# Changing a nanobody against an OsmC/Ohr family protein

The target was an OsmC/Ohr family protein from Gemmatimonadota.

Target sequence: MKITLLGDDAVRLEAAPGPLTVEAERADQPYSPFHMLGSSLALCEYSVLASWAAHAKLPTDDLAVEVRWTVDDKAHQVSAIALTLHWPSLPEARREAAKRATAICPIHRTLSHPPPIAVEVRQ

Starting nanobody, numbered sequentially rather than by an antibody scheme: QWQLVESGGGLVQAGGSLRLSCTASGFTVGTAIMGWYRQTAGNEREWVAFIFFFGFTLYADSVKGRFTISRDNAKNTVYLQMNSLKPEDTAVYYCAALDLSEKRESWGQGTPVTVSS

Predicted structure:
């Protein structure tokens, strides 16, 4: 698997031989916490889509998952996330099923229904 | 290189339980998407359950609440616990592994399960 950092506000995940790599388009691009959040979602969505595609006997060689986000600077949070599936071999008849499959991802569900966060300090 | 060996199939009465095992060699089950499929005579294979490398599980509607997929990384083995079995669960059950890195799919030989009334 390969993750590409697309500037400050997006990642793309696609199949690649060997271990997981993270690459940037620019040499000075940091792998930020927002890129880590986007990468988590992209990997989860890719895994769910790959499982669905294997069942449906669809190839995933050309599947890439792009996650793009918007940061609300005043609220100090991500305010919107857009998923783009780049899948040229996907038949037109399967597009809506592929979209529905993305909702199965537990990261997607967690972001849609955020859990409480408890904090404990131990010394 | 990658091999999957199923075991635990057999004949069982309706309402009974059965546990299938799938032992992998040549790779680590904790790094792949592992799944169970089943096939009845004259039909295509249908998926039953998946366990993802990050621990998420997914079930077909027909088995939800009755079947449980699990993984033992120390034994490099995936299990399918099948409870409240029905005659329509009669099939050959296949273990499968999906490697996203190598775009590789591996299948076991299948283990037959027969549920009698």
């Amino acid at each position: 698997m390969k993750i590409t950092l697309l500037g400050d506000d997006a990642v793309r995940l696609e199949a690649a031989p060997g271990p997981l790599t993270v690459e940037a388009e620019r040499a000075d691009q940091p792998y930020s916490p927002f890129h880590m959040l986007g990468s988590s979602l992209a990997l989860c969505e890719y895994s769910v889509l790959a499982s669905w595609a294997a069942h449906a006997k669809l190839p995933t060689d050309d599947l890439a998952v792009e996650v793009r986000w918007t940061v609300d600077d005043k609220a100090h949070q991500v305010s919107a996330i857009a998923l783009t599936l780049h899948w040229p071999s996907l038949p037109e008849a399967r597009r809506e099923a592929a979209k529905r499959a993305t909702a199965i991802c537990p990261i997607h569900r967690t972001l849609s229904h955020p859990p409480p966060i408890a904090v404990e300090v131990r010394q | 290189q990658w091999q999957l060996v199923e075991s635990g199939g057999g004949l069982v009465q309706a309402g009974g339980s059965l546990r299938l095992s799938c032992t992998a060699s040549g790779f680590t089950v904790g790094t792949a998407i592992m799944g169970w499929y089943r096939q009845t005579a004259g039909n295509e294979r249908e998926w039953v359950a998946f366990i993802f490398f990050f621990g998420f599980t997914l079930y077909a509607d027909s088995v939800k609440g009755r079947f449980t997929i699990s993984r033992d990384n120390a034994k490099n083995t995936v299990y399918l616990q099948m409870n409240s079995l029905k005659p329509e669960d009669t099939a050959v059950y296949y273990c499968a592994a999906l490697d996203l890195s190598e775009k590789r799919e591996s299948w076991g030989q299948g283990t037959p399960v027969t549920v009698s009334s």

All structures and outcomes here are computational: prediction, not an assay, decided each verdict.

## Round 1: D99→N

D99→N, in CDR3, probably made a better binder, by prediction. The starting design had no reliable placement on the target, whereas this variant settled into one. N99 itself made no lasting contact, so any benefit from removing the negative charge was presumably indirect. The variant became the baseline.

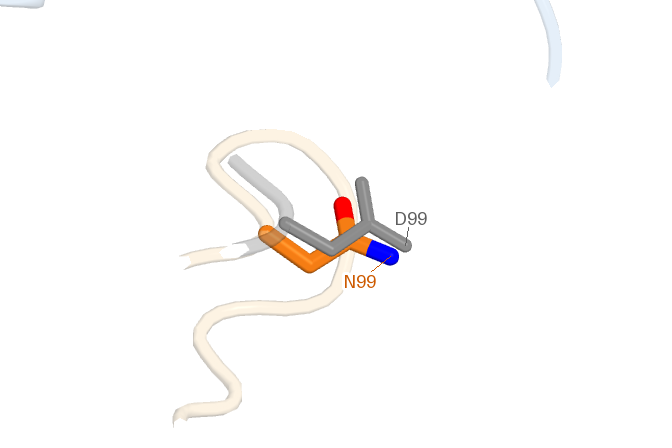
D99→N, with the old side chain gray and the new one orange; target residues, blue in close-ups, are too distant to appear. Here and below, any dashes link polar atoms that lie close in one sampled model; the text goes by what most predictions agree on, which may be fewer bonds.

## Round 2: L100→M and S101→A

With L100→M and S101→A in CDR3, modelled binding dropped sharply. L100 had rested against target Y46 and S47, and S101 had hydrogen-bonded to the backbone of target M1. The variant had no dependable pose, and this round could not separate the two changes. Neither was kept.

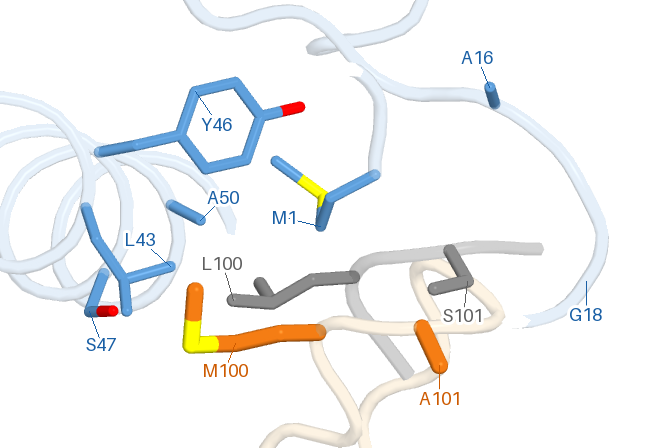
L100→M and S101→A, with target residues including M1, Y46 and S47.

## Round 3: F52→M and L98→K

F52→M in CDR2 with L98→K in CDR3 was a large predicted loss. F52 had covered target S47, V48 and S51, while L98 met A50 and A54 along the same helix. Losing the ring, or bringing a charge up to two alanines, could explain why the placement became uncertain. The baseline stood.

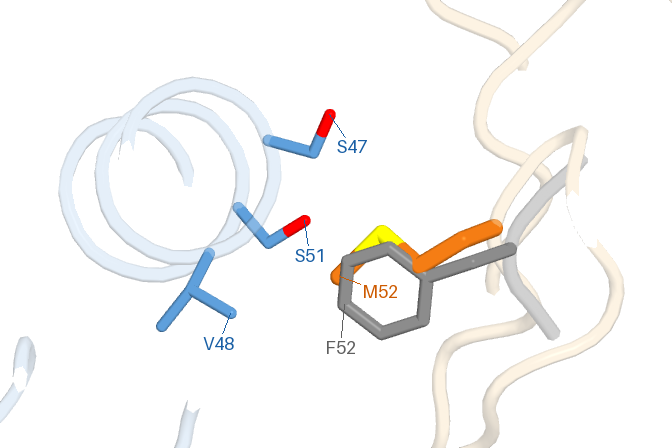
F52→M beside target S47, V48 and S51.

## Round 4: S101→A

S101→A alone probably made a far worse binder, by prediction, and was dropped. Alanine lacks the hydroxyl that had bonded to the backbone of target M1, and no clear pose remained. This baseline seemed to depend on that bond.

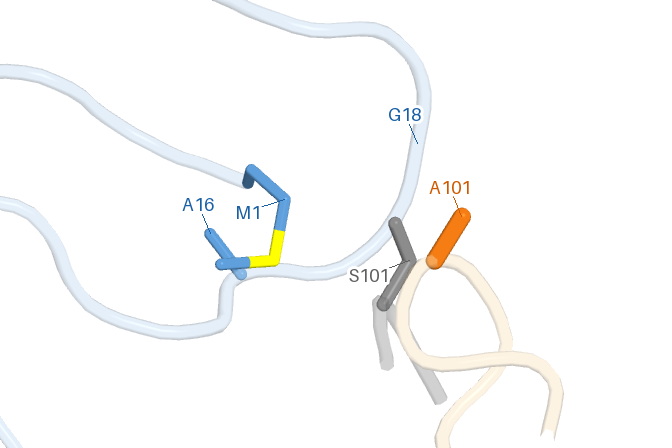
S101→A laid onto the baseline pose, near target M1, A16 and G18.

## Round 5: S101→V

S101→V was tried next; binding fell steeply, per the model. Valine also cannot make the side-chain hydrogen bond to target M1, and its extra nonpolar bulk apparently offered no substitute. The nanobody could not be placed reliably, and serine stayed.

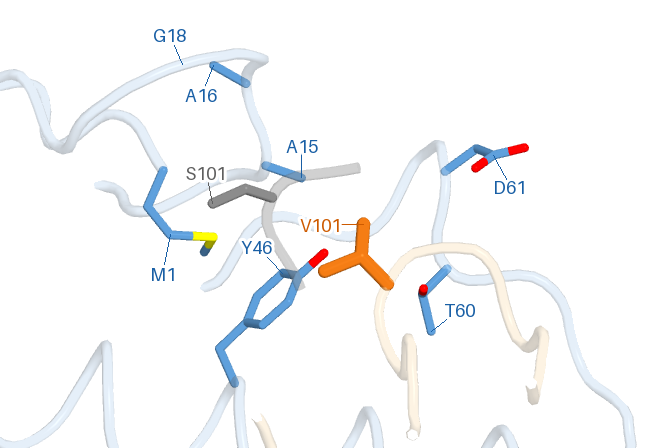
S101→V laid onto the baseline pose, with target M1, A15, A16 and G18 among its neighbors.

## Round 6: F56→E

F56→E, in CDR2, was a large loss for predicted binding. The ring had lain against target I104 and P106, a hydrophobic patch. Glutamate would be costly to bury there, which may be why no convincing pose emerged. The change was discarded.

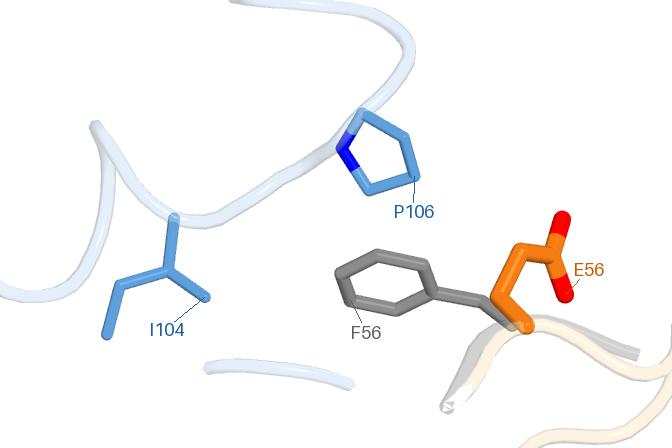
F56→E laid onto the baseline pose, beside target I104 and P106.

## Round 7: F56→W and K103→L

F56→W with the CDR3 change K103→L gave what was predicted to be a much poorer binder. F56 had contacted target I104 and P106, and K103 target A15 and D61; the variant had no settled position. Tryptophan may have been too large, or leucine a poor neighbor for aspartate. Neither change was carried forward.

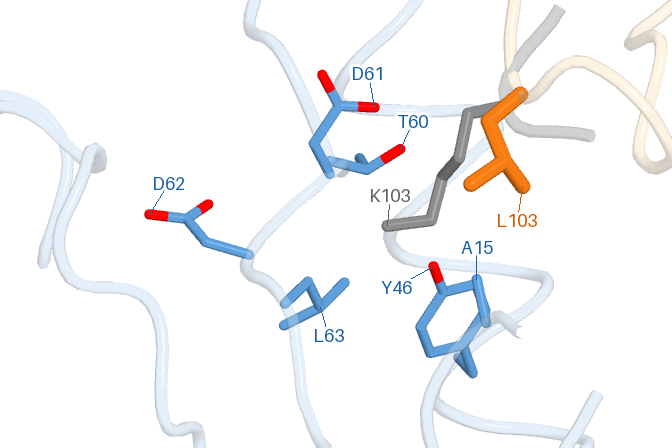
K103→L laid onto the baseline pose, with target residues including A15 and D61.

## Round 8: F52→R

When F52→R was tried, modelled binding dropped sharply. The contacts with target S47, V48 and S51 gave way to an uncertain pose. A flexible, charged arginine probably suited this uncharged helix face less than a flat nonpolar ring did. F52 was retained.

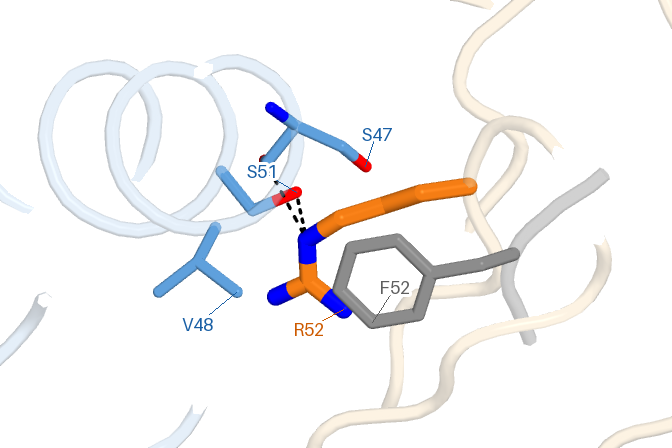
F52→R beside target S47, V48 and S51.

## Round 9: I33→V and L100→V

I33→V in CDR1 with L100→V in CDR3 was about neutral for predicted binding. I33 had leaned on target S47, whereas V33 only grazed S51. V100 kept target Y46 and exchanged S47 for A50, and binder F54 gained contact with target P106. The interface seemed to absorb two smaller hydrophobic residues by repacking, but the baseline was unchanged.

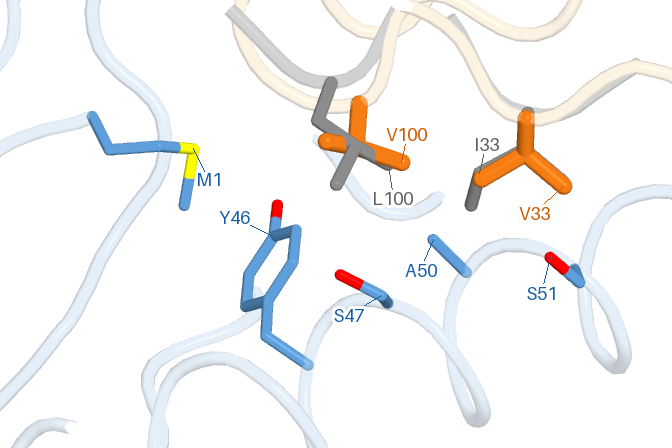
I33→V and L100→V, with target residues including Y46, S47, A50 and S51.

## Round 10: F54→R and K103→R

F54→R in CDR2 with K103→R probably made a far worse binder, according to the model. F54 had touched target S47, and K103 target A15 and D61, but no trustworthy pose survived. Replacing a ring with a charge was chemically the more drastic change, though either could have done the damage. Both were dropped.

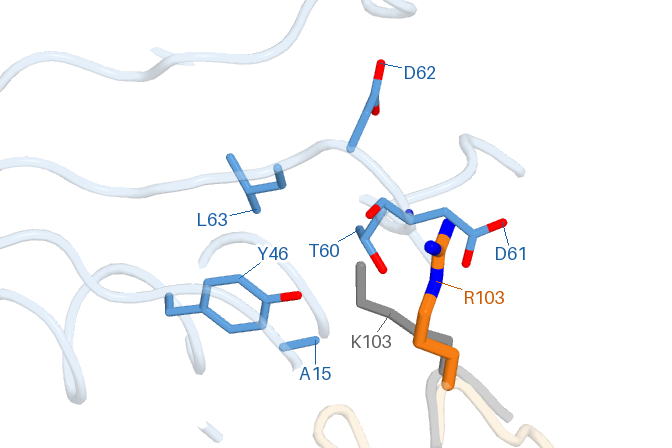
K103→R laid onto the baseline pose, with target residues including A15 and D61.

## Round 11: I33→D

With I33→D, computed binding held roughly steady. Aspartate only brushed target S47, where isoleucine had packed. Elsewhere, binder F54 gained target C44, and binder F56 lost target I104. Tolerance of both valine and a charged residue suggested that position 33 carried little of the interface. The baseline kept isoleucine.

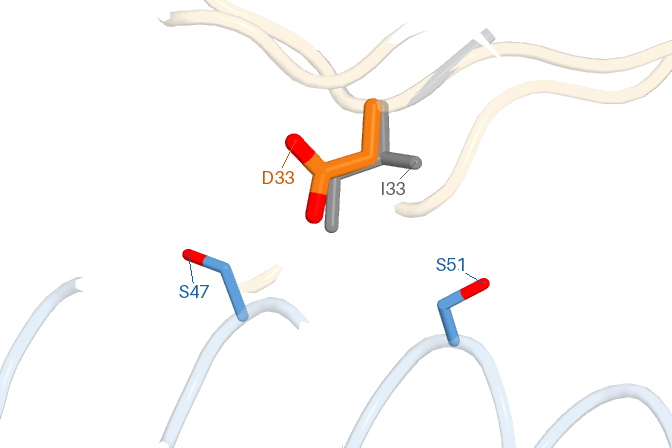
I33→D near target S47 and S51.

## Round 12: F54→I

F54→I was a large predicted loss and was not kept. Phenylalanine had sat against target S47; with isoleucine, the nanobody had no clear placement. Both are hydrophobic, so the ring's reach or flat shape probably mattered beyond its nonpolar character.

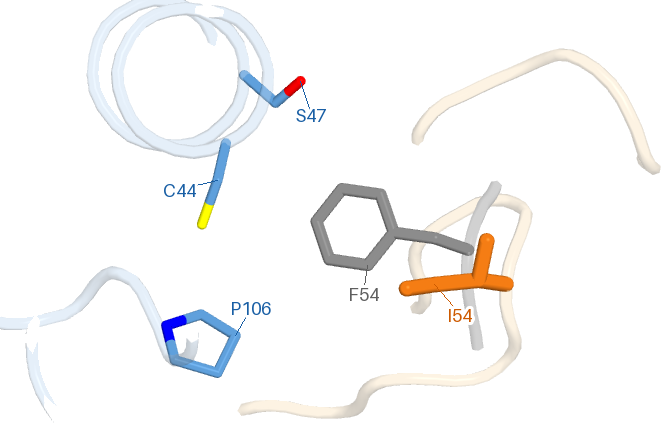
F54→I laid onto the baseline pose, near target C44, S47 and P106.

## Round 13: F52→D

F52→D probably yielded a much weaker binder, by prediction. Short, charged aspartate seemed ill suited to cover target S47, V48 and S51, and the pose became unreliable. Both signs of charge had now fared badly here, pointing to a preference for nonpolar packing. F52 remained.

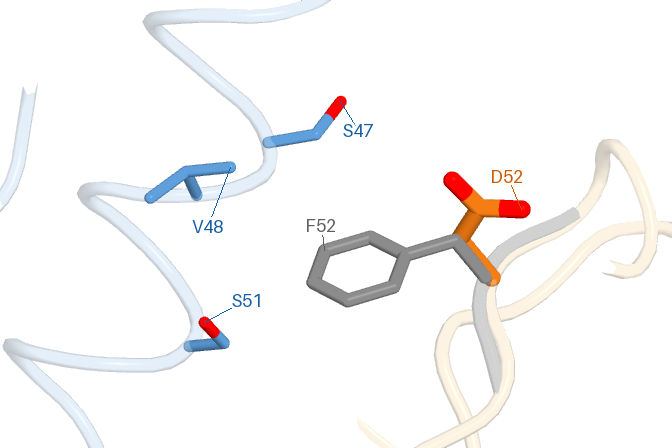
F52→D laid onto the baseline pose, beside target S47, V48 and S51.

## Round 14: K103→F

K103→F was tried alone; binding fell steeply, per the model. Lysine had lain against target A15 and D61, whereas the variant lacked a dependable pose. A slender chain with a positive tip plausibly suited an alanine and an aspartate better than a rigid, uncharged ring. Lysine stayed.

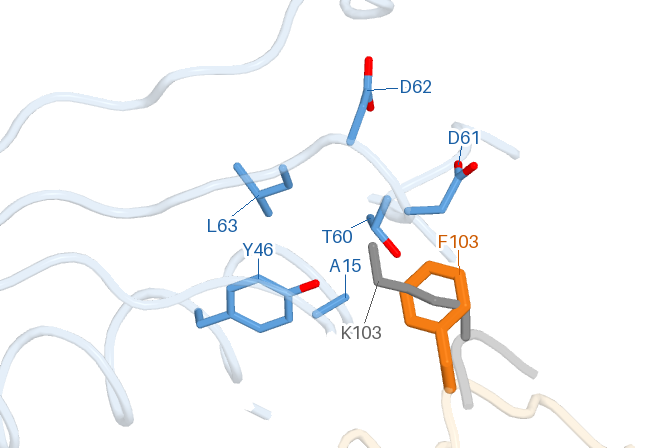
K103→F, with target residues including A15, Y46 and D61.

## Round 15: F56→L

F56→L was a large loss for modelled binding. Leucine preserved the hydrophobic character of the residue that had met target I104 and P106, yet the placement became uncertain. The patch probably favored phenylalanine's size and shape, and aromatic rings often stack well on proline. The baseline stood.

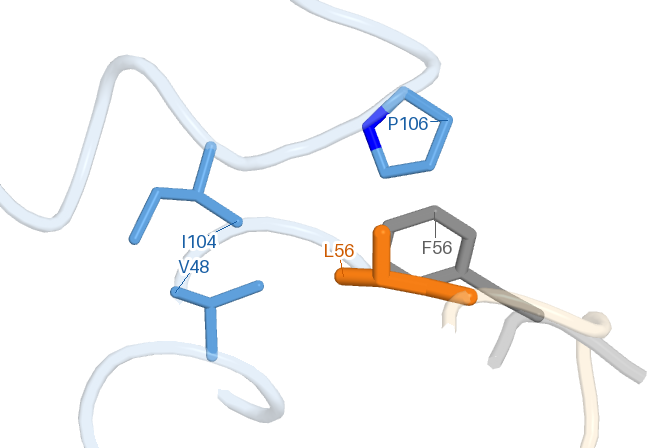
F56→L near target V48, I104 and P106.

## Round 16: F50→H and S101→A

F50→H in CDR2 with S101→A probably made a far better binder, by prediction. F50 had simply packed against target S51; histidine kept that contact and added a hydrogen bond to the serine. A101 gave up the bond to target M1 and only skimmed A15, A16 and P17.

This variant differed from that of round 4 only at position 50, so histidine accounted for the turnaround. Its new bond may have made the one from S101 dispensable. Whether alanine itself helped was unknown, since H50 was never paired with S101. Both changes entered the baseline.

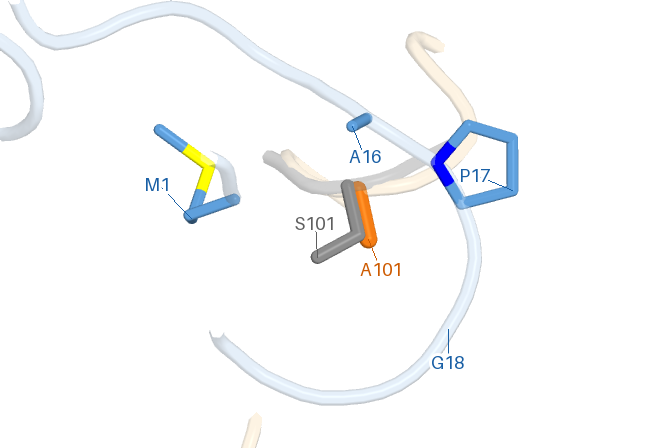
S101→A near target M1, A16, P17 and G18.

## Round 17: L100→T

L100→T was tried on the new baseline, and predicted binding dropped. Leucine had contacted target S47, while threonine met Y46 instead. Similarly sized valine had been tolerated in round 9, albeit in a different background, so threonine's polarity was a likelier cause than its size. Leucine was retained.

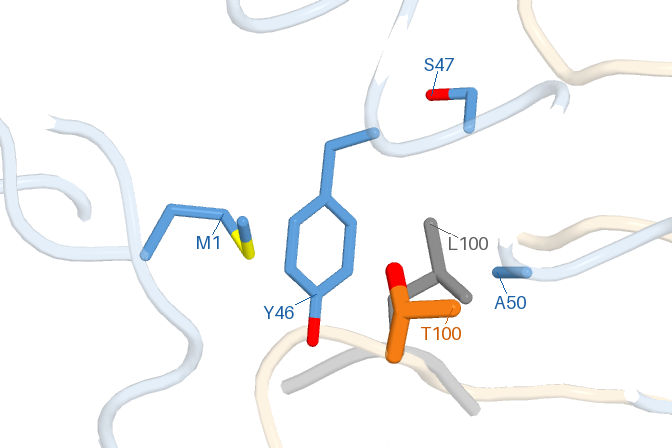
L100→T near target M1, Y46, S47 and A50.

## Round 18: E105→S

E105→S, in CDR3, was a gain for predicted binding. Glutamate had made only glancing contact with target A54, and serine made none that persisted. Removing a charge from the edge of the interface may have helped, but the contacts did not explain the gain. The change joined the baseline.

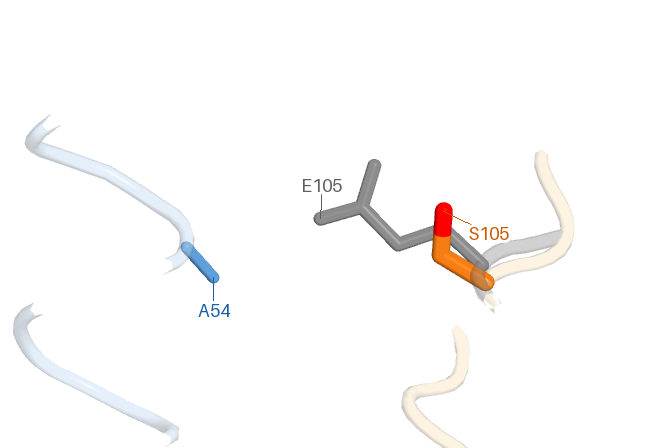
E105→S near target A54.

## Round 19: F54→P and A101→L

F54→P with A101→L probably made a far worse binder, according to the model. F54 had rested on target S47 and P106, while A101 lightly touched target M1 and the A15–G18 loop. No reliable pose remained. Proline removed the aromatic ring and may have distorted CDR2, and leucine may have crowded the target loop. Neither was kept.

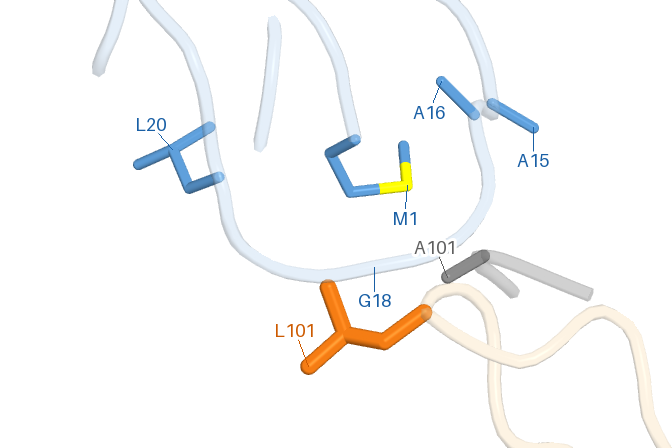
A101→L laid onto the baseline pose, with target residues including M1, A15, A16 and G18.

## The final design

The best design came from round 18 and carried F50→H, D99→N, S101→A and E105→S. It was predicted to bind far better than the start, with a confidently modelled interface.

Final sequence: QWQLVESGGGLVQAGGSLRLSCTASGFTVGTAIMGWYRQTAGNEREWVAHIFFFGFTLYADSVKGRFTISRDNAKNTVYLQMNSLKPEDTAVYYCAALNLAEKRSSWGQGTPVTVSS

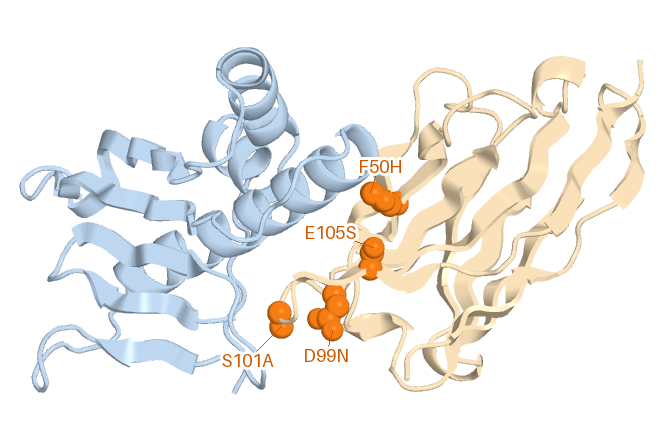
The final complex, with the target pale blue, the binder pale orange and side chains that differ from the start as orange spheres.

## What this target wants from a binder

The predictions favored an aromatic CDR2 against the target's helices: F52 on target S47, V48 and S51, F54 on S47 and P106, and F56 on I104 and P106. At binder position 50 they favored histidine, a ring that could also hydrogen-bond to target S51.

In CDR3, they favored a nonpolar residue at 100 against target Y46 and S47, and lysine at 103, which finally packed against target A15 and D61 and hydrogen-bonded to the latter's backbone. Binder L98 met target A54 but was never changed alone. Neutral polar residues outperformed acidic ones at 99 and 105, without steady contacts, while position 33 was permissive.

Other contacts went untested: binder F53 on target L43, binder L58 on target I104, framework W47 on target H55, and a salt bridge from framework E44 to target K57.

The predictions argued against charge at 52 or 56, aliphatic substitutes for the rings at 54 and 56, threonine at 100 and phenylalanine at 103. They accepted loss of the hydroxyl at 101 only when alanine was accompanied by H50, so a change that fares badly in one background can still belong in another.